Scientist: The target is an Abi family protein from Actinomycetes: MSSCTPLEVLLRTRFAYAYGRHVGVTGMFARGEGFTQSPHPGAKRVEEHALSNLDRSKEAFVAHYRDEIKQGHTCKPEAYDRMPIWVAVEAFSFGSLSRLIEASSDSGVLDDIAESMNTSRKLLPGQVKSFVYLRNRIAHCAQLWNHRVRDVPGLQPKATRKIKQKYRNFSDHSNYKILVALDDVATRSRISIGWLSETIEPVLDKHRLLARGIAEPARYGELSPD

The starting binder is this nanobody, numbered sequentially along its chain: EVQLVESGGGLVQPGGSLRLSCAASDYSISFPVMGWYRQAPGKGREFVAAIFRGGGTFYADSVKGRFTISRDNSKNTVYLQMNSLRAEDTAVYYCAAFSRSRGVFLYWGQGTQVTVSS

Folding the sequences together gives this model.
Amino acid sequence: MSSCTPLEVLLRTRFAYAYGRHVGVTGMFARGEGFTQSPHPGAKRVEEHALSNLDRSKEAFVAHYRDEIKQGHTCKPEAYDRMPIWVAVEAFSFGSLSRLIEASSDSGVLDDIAESMNTSRKLLPGQVKSFVYLRNRIAHCAQLWNHRVRDVPGLQPKATRKIKQKYRNFSDHSNYKILVALDDVATRSRISIGWLSETIEPVLDKHRLLARGIAEPARYGELSPD
Amino acid sequence: EVQLVESGGGLVQPGGSLRLSCAASDYSISFPVMGWYRQAPGKGREFVAAIFRGGGTFYADSVKGRFTISRDNSKNTVYLQMNSLRAEDTAVYYCAAFSRSRGVFLYWGQGTQVTVSS
């Protein structure tokens, strides 16, 4: 969806700025500073997802930093010690960024991001995770229709009342709920206004079965051609 | 096709000041972040200062309080005011600008020499 790309850019920028302010400008992200790790044995450290993105990147701006270290003995975190966070975030997948945002609740970084976007620190990590899910389904040309979403976003109270007055009925585990969350965050961040009502709803109005499959997937599971 | 042109380098005594400027050649490109890096002989490029389009600034610890970064968004120009210069500040200073307009690119200037010598 067109709003997903501008929001992804904003989230990268806001994370980079907040992380630089609260933790550090260069290198600390590669060493896990400012991130809350999973307590589960064997769990991957959250920064490892982002480091994998950097290690595998073919972008010249990443290779610059890797090649500076390669002539010595490579240690992956050390390769990025001089890399500013705002350069690094451009090489992170959206999924890796989502994990880093979620892990930033104890450092002041999440608070800073949410405040700058006029949104809830409590809801934002789950919302971002849902945006990653939606983007990945679109990018893989995956079916949005009649698909039950497992990890649904929360919505702010004002958005909930606006939903009853403005948006179609939808189930709690629908892709449509993700679209509502996206529209709310985009509006609060001043990226767009009325995106869902002006861009998406006209398409859904023309395709009633598609619209119901996106908004009420569990209702059509018994009749689905899948 | 985007060129960053630095100016303002030179020779200065310890305690002196210099002002570096860097202008981007293409006014149609938006740069979310512009900044300065430096490279002393035998060392890698290190971060010096950066400024976001909205005015937020960051400084390396070694220059905080002595250097001030600013930008003029209408001219795609970034400035570095360097005060209380020390011998350790001697380096080639590179302008850097980050753009998303035609994909993700980090543009570098050619560098300007700053020498602090008594």

Colleague: Every structure and change in binding here is a prediction, not a measurement.

Scientist: The first step takes the binder's proline 32 to leucine. This CDR1 proline has no lasting contact with the target. Is the variant predicted to hold on more tightly?

Colleague: Seemingly not; its modelled grip loosens sharply, so the starting design remains the current lead. No reliable bound arrangement emerges. Proline restricts the backbone, so it may keep CDR1 in a useful shape.

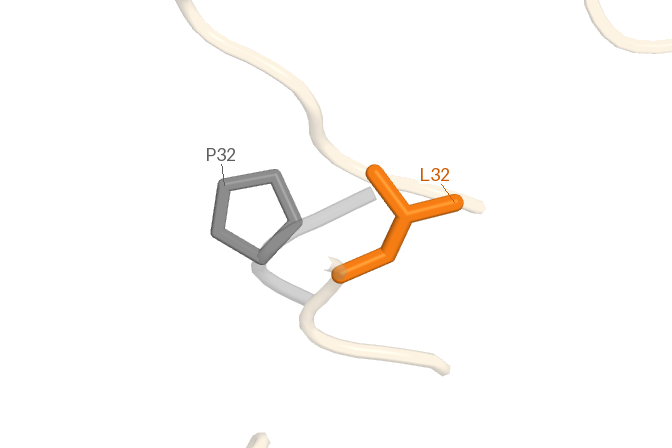
Proline 32 to leucine, with the old side chain gray and the new orange; target residues, blue in close-ups, are too distant to appear. Here and below, any dashes link polar atoms that lie close in one sampled model; some don't hold up in repeat predictions, and the text doesn't count them.

Scientist: Arginine 102, in CDR3, also lacks a steady target contact. Can I order arginine 102 to glycine without worrying about losing binding?

Colleague: Yes, binding is expected to improve, and this becomes the current lead. Glycine makes no steady contact either, so the contacts don't explain the gain. Perhaps it lets the loop turn more easily.

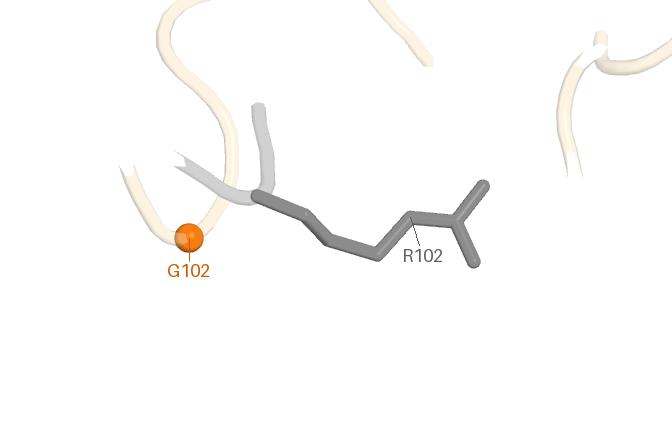
Arginine 102 to glycine, with no target residue near enough to draw.

Scientist: Next is phenylalanine 98 to tryptophan, in CDR3, where the original ring rests against the target's Trp86 and Val87. Does the variant bind less well than the current lead?

Colleague: Yes, less well by prediction, so phenylalanine stays. Tryptophan touches the same residues, and the binder's Phe105 gains contacts. But its Phe58 loses the target's Trp86, its Phe47 loses the target's Thr26, and its Arg100 stops hydrogen bonding to the target's Thr13. The larger ring probably nudges the interface out of register.

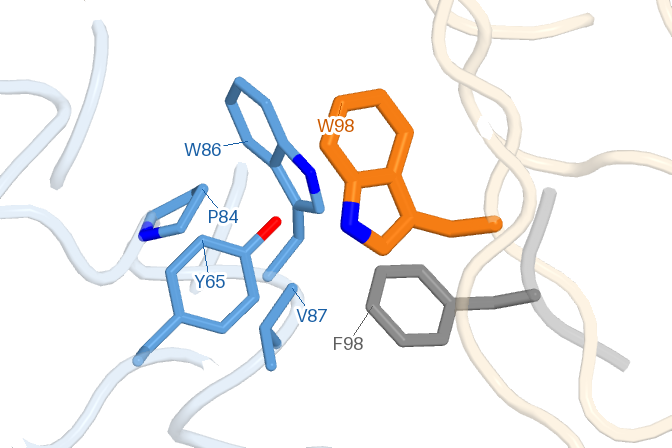
Phenylalanine 98 to tryptophan, beside the target's Tyr65, Pro84, Trp86 and Val87.

Scientist: In the current lead, CDR3's Phe105 has no consistent partner on the target. Does changing phenylalanine 105 to arginine tighten the hold?

Colleague: Seemingly not; the predicted grip stays similar, and the mutation isn't kept. Arginine finds no steady partner either, which may be why the swap matters little.

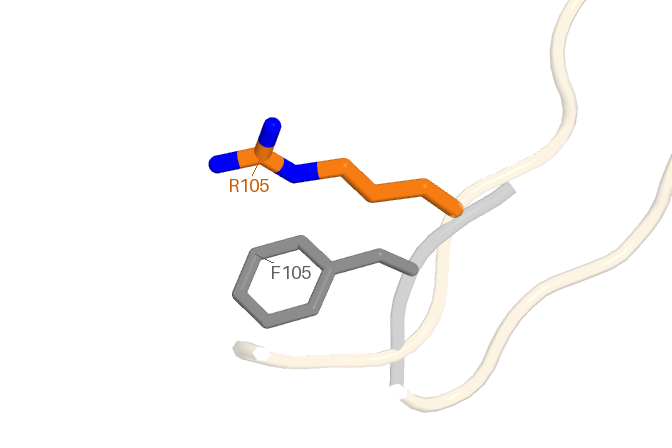
Phenylalanine 105 to arginine, with no target residue in drawing range.

Scientist: CDR3's Arg100 forms a salt bridge with the target's Glu90, hydrogen bonds to its Thr13 and leans on its Val9. Can I safely order arginine 100 to isoleucine?

Colleague: No, computed binding drops steeply, so arginine stays. The variant can't be placed on the target with confidence. Isoleucine's side chain offers neither charge nor hydrogen bonds, so a polar anchor is probably lost.

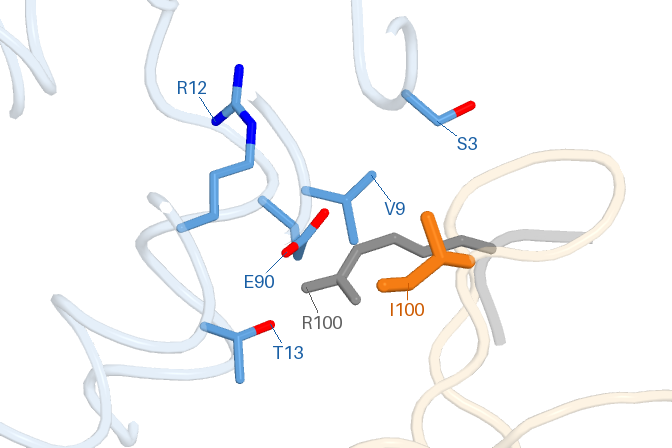
Arginine 100 to isoleucine, near the target's Val9, Arg12, Thr13 and Glu90.

Scientist: What about arginine 100 to leucine, starting from those same contacts? Does that bind less well than the current lead?

Colleague: Yes, far less well in the prediction, and it is dropped. Again there is no trustworthy complex. Moving the side chain's branch point doesn't help, suggesting that hydrophobic bulk can't replace arginine's reach and charge.

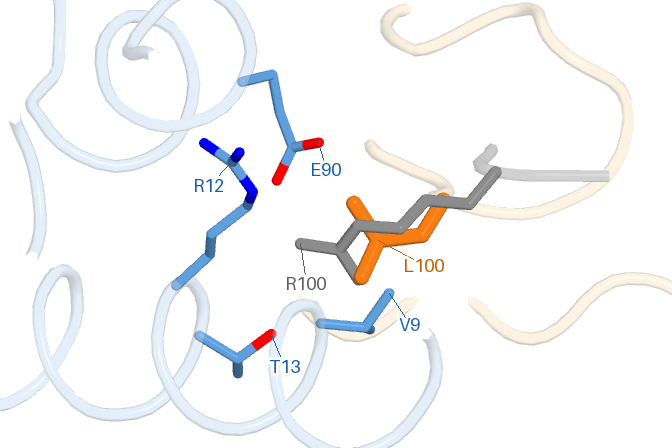
Arginine 100 to leucine, with the target's Val9, Arg12, Thr13 and Glu90.

Scientist: In CDR2, Phe52 nestles against the target's Thr13, Tyr17 and Trp86. Does the phenylalanine 52 to tyrosine variant hold on more tightly?

Colleague: Apparently not; its predicted grip is much looser, so phenylalanine remains. The bound geometry is too uncertain to read contacts from. The added hydroxyl may lack room or a hydrogen-bonding partner among those target residues.

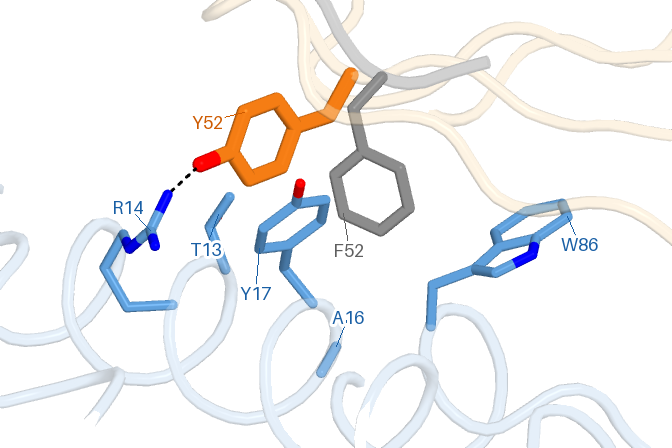
Phenylalanine 52 to tyrosine, among the target's Thr13, Ala16, Tyr17 and Trp86.

Scientist: Gly56, also in CDR2, only grazes the target's Tyr17. Can I order glycine 56 to leucine without risking binding?

Colleague: No, binding is predicted to fall heavily, and glycine stays. No convincing binding mode appears. Leucine might crowd the target, or the loop may need backbone angles that glycine adopts most readily.

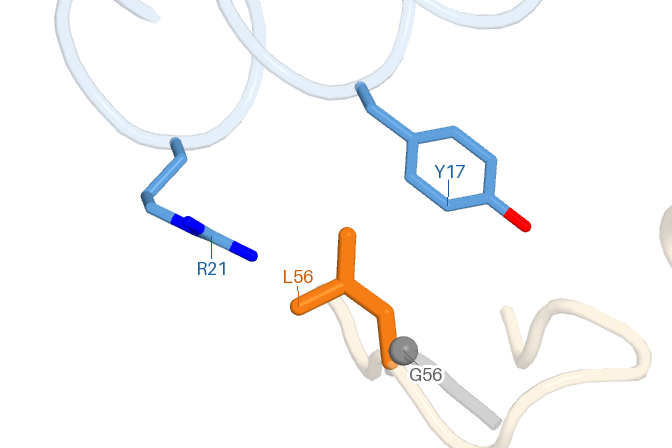
Glycine 56 to leucine, next to the target's Tyr17 and Arg21.

Scientist: This step takes leucine 106 to glutamate, in CDR3. The leucine lies against the target's Phe61. Does the variant bind less well than the current lead?

Colleague: No, it is predicted to bind better and takes over as the current lead. Glutamate hydrogen bonds to the target's His64 and Tyr65 and rests against that tyrosine. The binder's Phe105 now meets the target's Phe61, Val87 and Glu90, although its Arg100 loses the target's Val9 and Thr13, and its Phe47 loses the target's Thr26. The new hydrogen bonds and packing plausibly outweigh those losses.

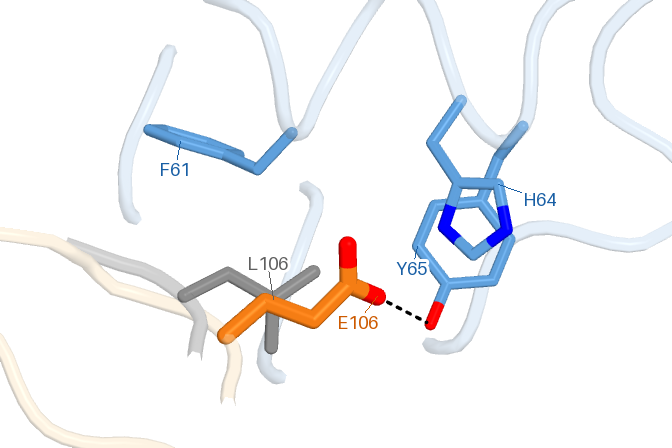
Leucine 106 to glutamate, facing the target's Phe61, His64 and Tyr65.

Scientist: The binder's Arg100 now forms salt bridges with the target's Glu59 and Glu90, hydrogen bonds to the latter's backbone and touches the target's Phe61. Does arginine 100 to threonine give a tighter hold?

Colleague: Seemingly not; the modelled grip loosens, so arginine is retained. Threonine only rests against the target's Glu90. Like isoleucine and leucine, it is shorter and uncharged, which probably suits this acidic patch poorly.

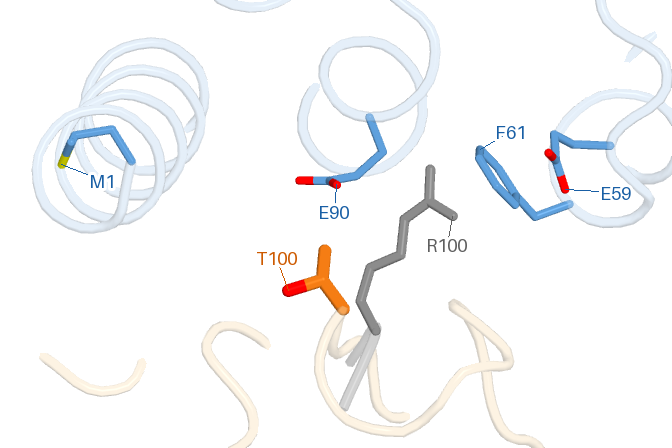
Arginine 100 to threonine, near the target's Glu59, Phe61 and Glu90.

Scientist: The binder's Pro32 still has no steady target contact. Can I order proline 32 to leucine on the current lead without losing binding?

Colleague: No, a large drop is expected, and proline stays. Leucine makes no lasting contact, while the binder's Glu106 loses its hydrogen bond to the target's His64. That hardly explains so large a drop; an indirect effect through loop shape remains plausible.

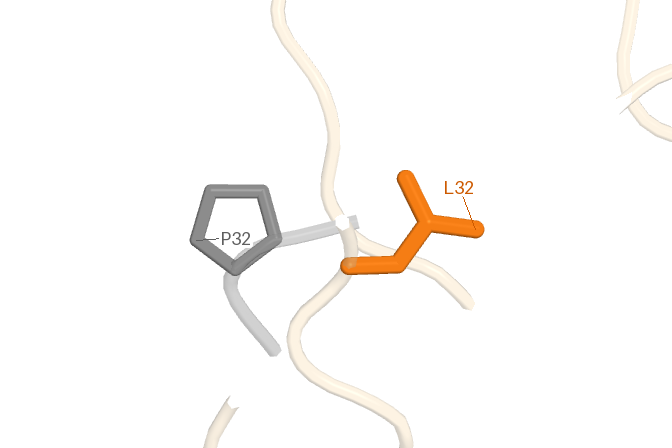
Proline 32 to leucine, with no target residue close enough to show.

Scientist: Its CDR1 neighbour Val33 sits against the target's Trp86. Does the valine 33 to tyrosine variant bind less well than the current lead?

Colleague: Yes, its computed binding is far weaker, so valine remains. Tyrosine touches the target's Thr13 as well as Trp86, but the binder's Phe52 comes off that tryptophan and its Glu106 no longer lies against the target's Tyr65. The bulky ring seems to displace useful packing.

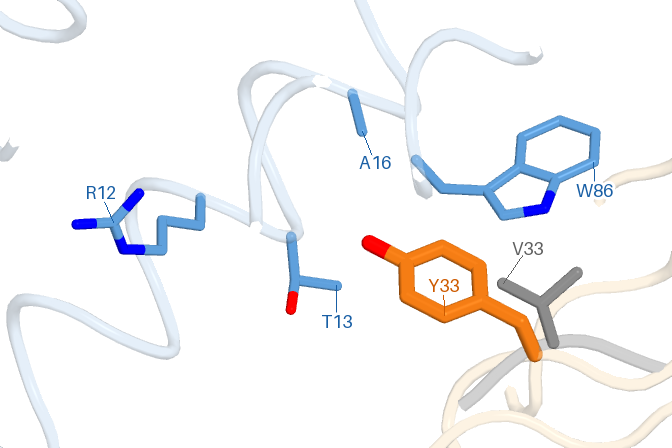
Valine 33 to tyrosine, beside the target's Arg12, Thr13, Ala16 and Trp86.

Scientist: The binder's Phe52 currently contacts the target's Thr13, Ala16, Tyr17 and Trp86. Does phenylalanine 52 to leucine strengthen the hold?

Colleague: Seemingly not; the predicted grip weakens, and the mutation is set aside. Leucine keeps only Tyr17 of those partners. The binder's Glu106 and Trp108 also lose their packing against the target's Tyr65 and His64, respectively. Together with the tyrosine result, this suggests a site fitted to a plain aromatic ring.

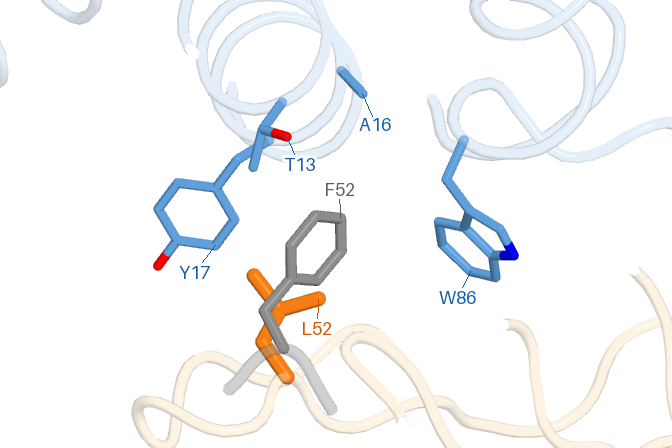
Phenylalanine 52 to leucine, with the target's Thr13, Ala16, Tyr17 and Trp86.

Scientist: The binder's Glu106 hydrogen bonds to the target's His64 and Tyr65 and leans on the latter. Can I order glutamate 106 to glutamine without worrying about binding?

Colleague: Yes, predicted binding improves, making this the current lead. Glutamine keeps the hydrogen bond and packing with the target's Tyr65, gives up His64 and touches Phe61. A neutral amide may combine the packing leucine offered with glutamate's hydrogen bonding, without the cost of burying a charge.

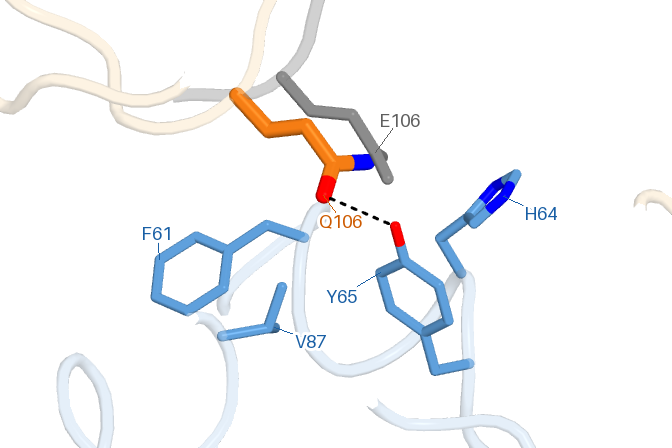
Glutamate 106 to glutamine, among the target's Phe61, His64, Tyr65 and Val87.

Scientist: Which design comes out best overall?

Colleague: The one carrying arginine 102 to glycine and leucine 106 to glutamine. It is predicted to bind far better than the start, with a confidently modelled interface: EVQLVESGGGLVQPGGSLRLSCAASDYSISFPVMGWYRQAPGKGREFVAAIFRGGGTFYADSVKGRFTISRDNSKNTVYLQMNSLRAEDTAVYYCAAFSRSGGVFQYWGQGTQVTVSS

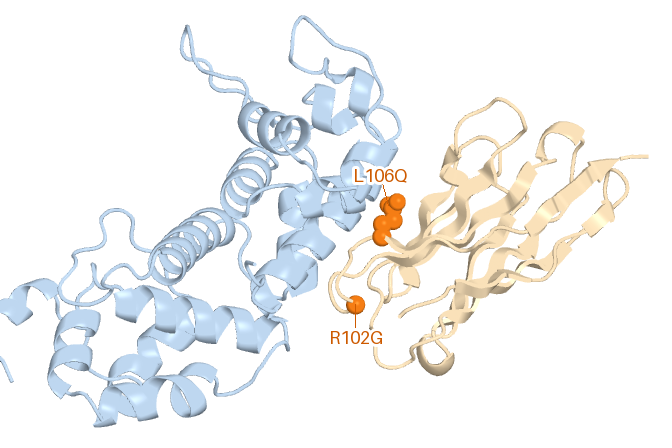
The final complex, with the target pale blue, the binder pale orange and side chains that differ from the start as orange spheres.

Scientist: So what does this target want from a binder?

Colleague: The predictions favor snug hydrophobic packing around the target's Trp86, supplied by the binder's Val33, Phe52 and Phe98, along with Phe47, Ala50 and Phe58, which no step varies. In CDR3, they favor a long, positive arginine at 100 for the target's Glu59 and Glu90, and a neutral hydrogen-bonding glutamine at 106 for its Phe61 and Tyr65. The binder's Phe105 joins the final interface, though its importance there is untested.

They also favor the binder's Pro32, Gly56 and Gly102, probably for loop shape, since these touch little or nothing. They argue against larger rings at 33 or 98, a hydroxyl or a smaller aliphatic side chain at 52, shorter uncharged residues at 100, and leucine at 32 or 56.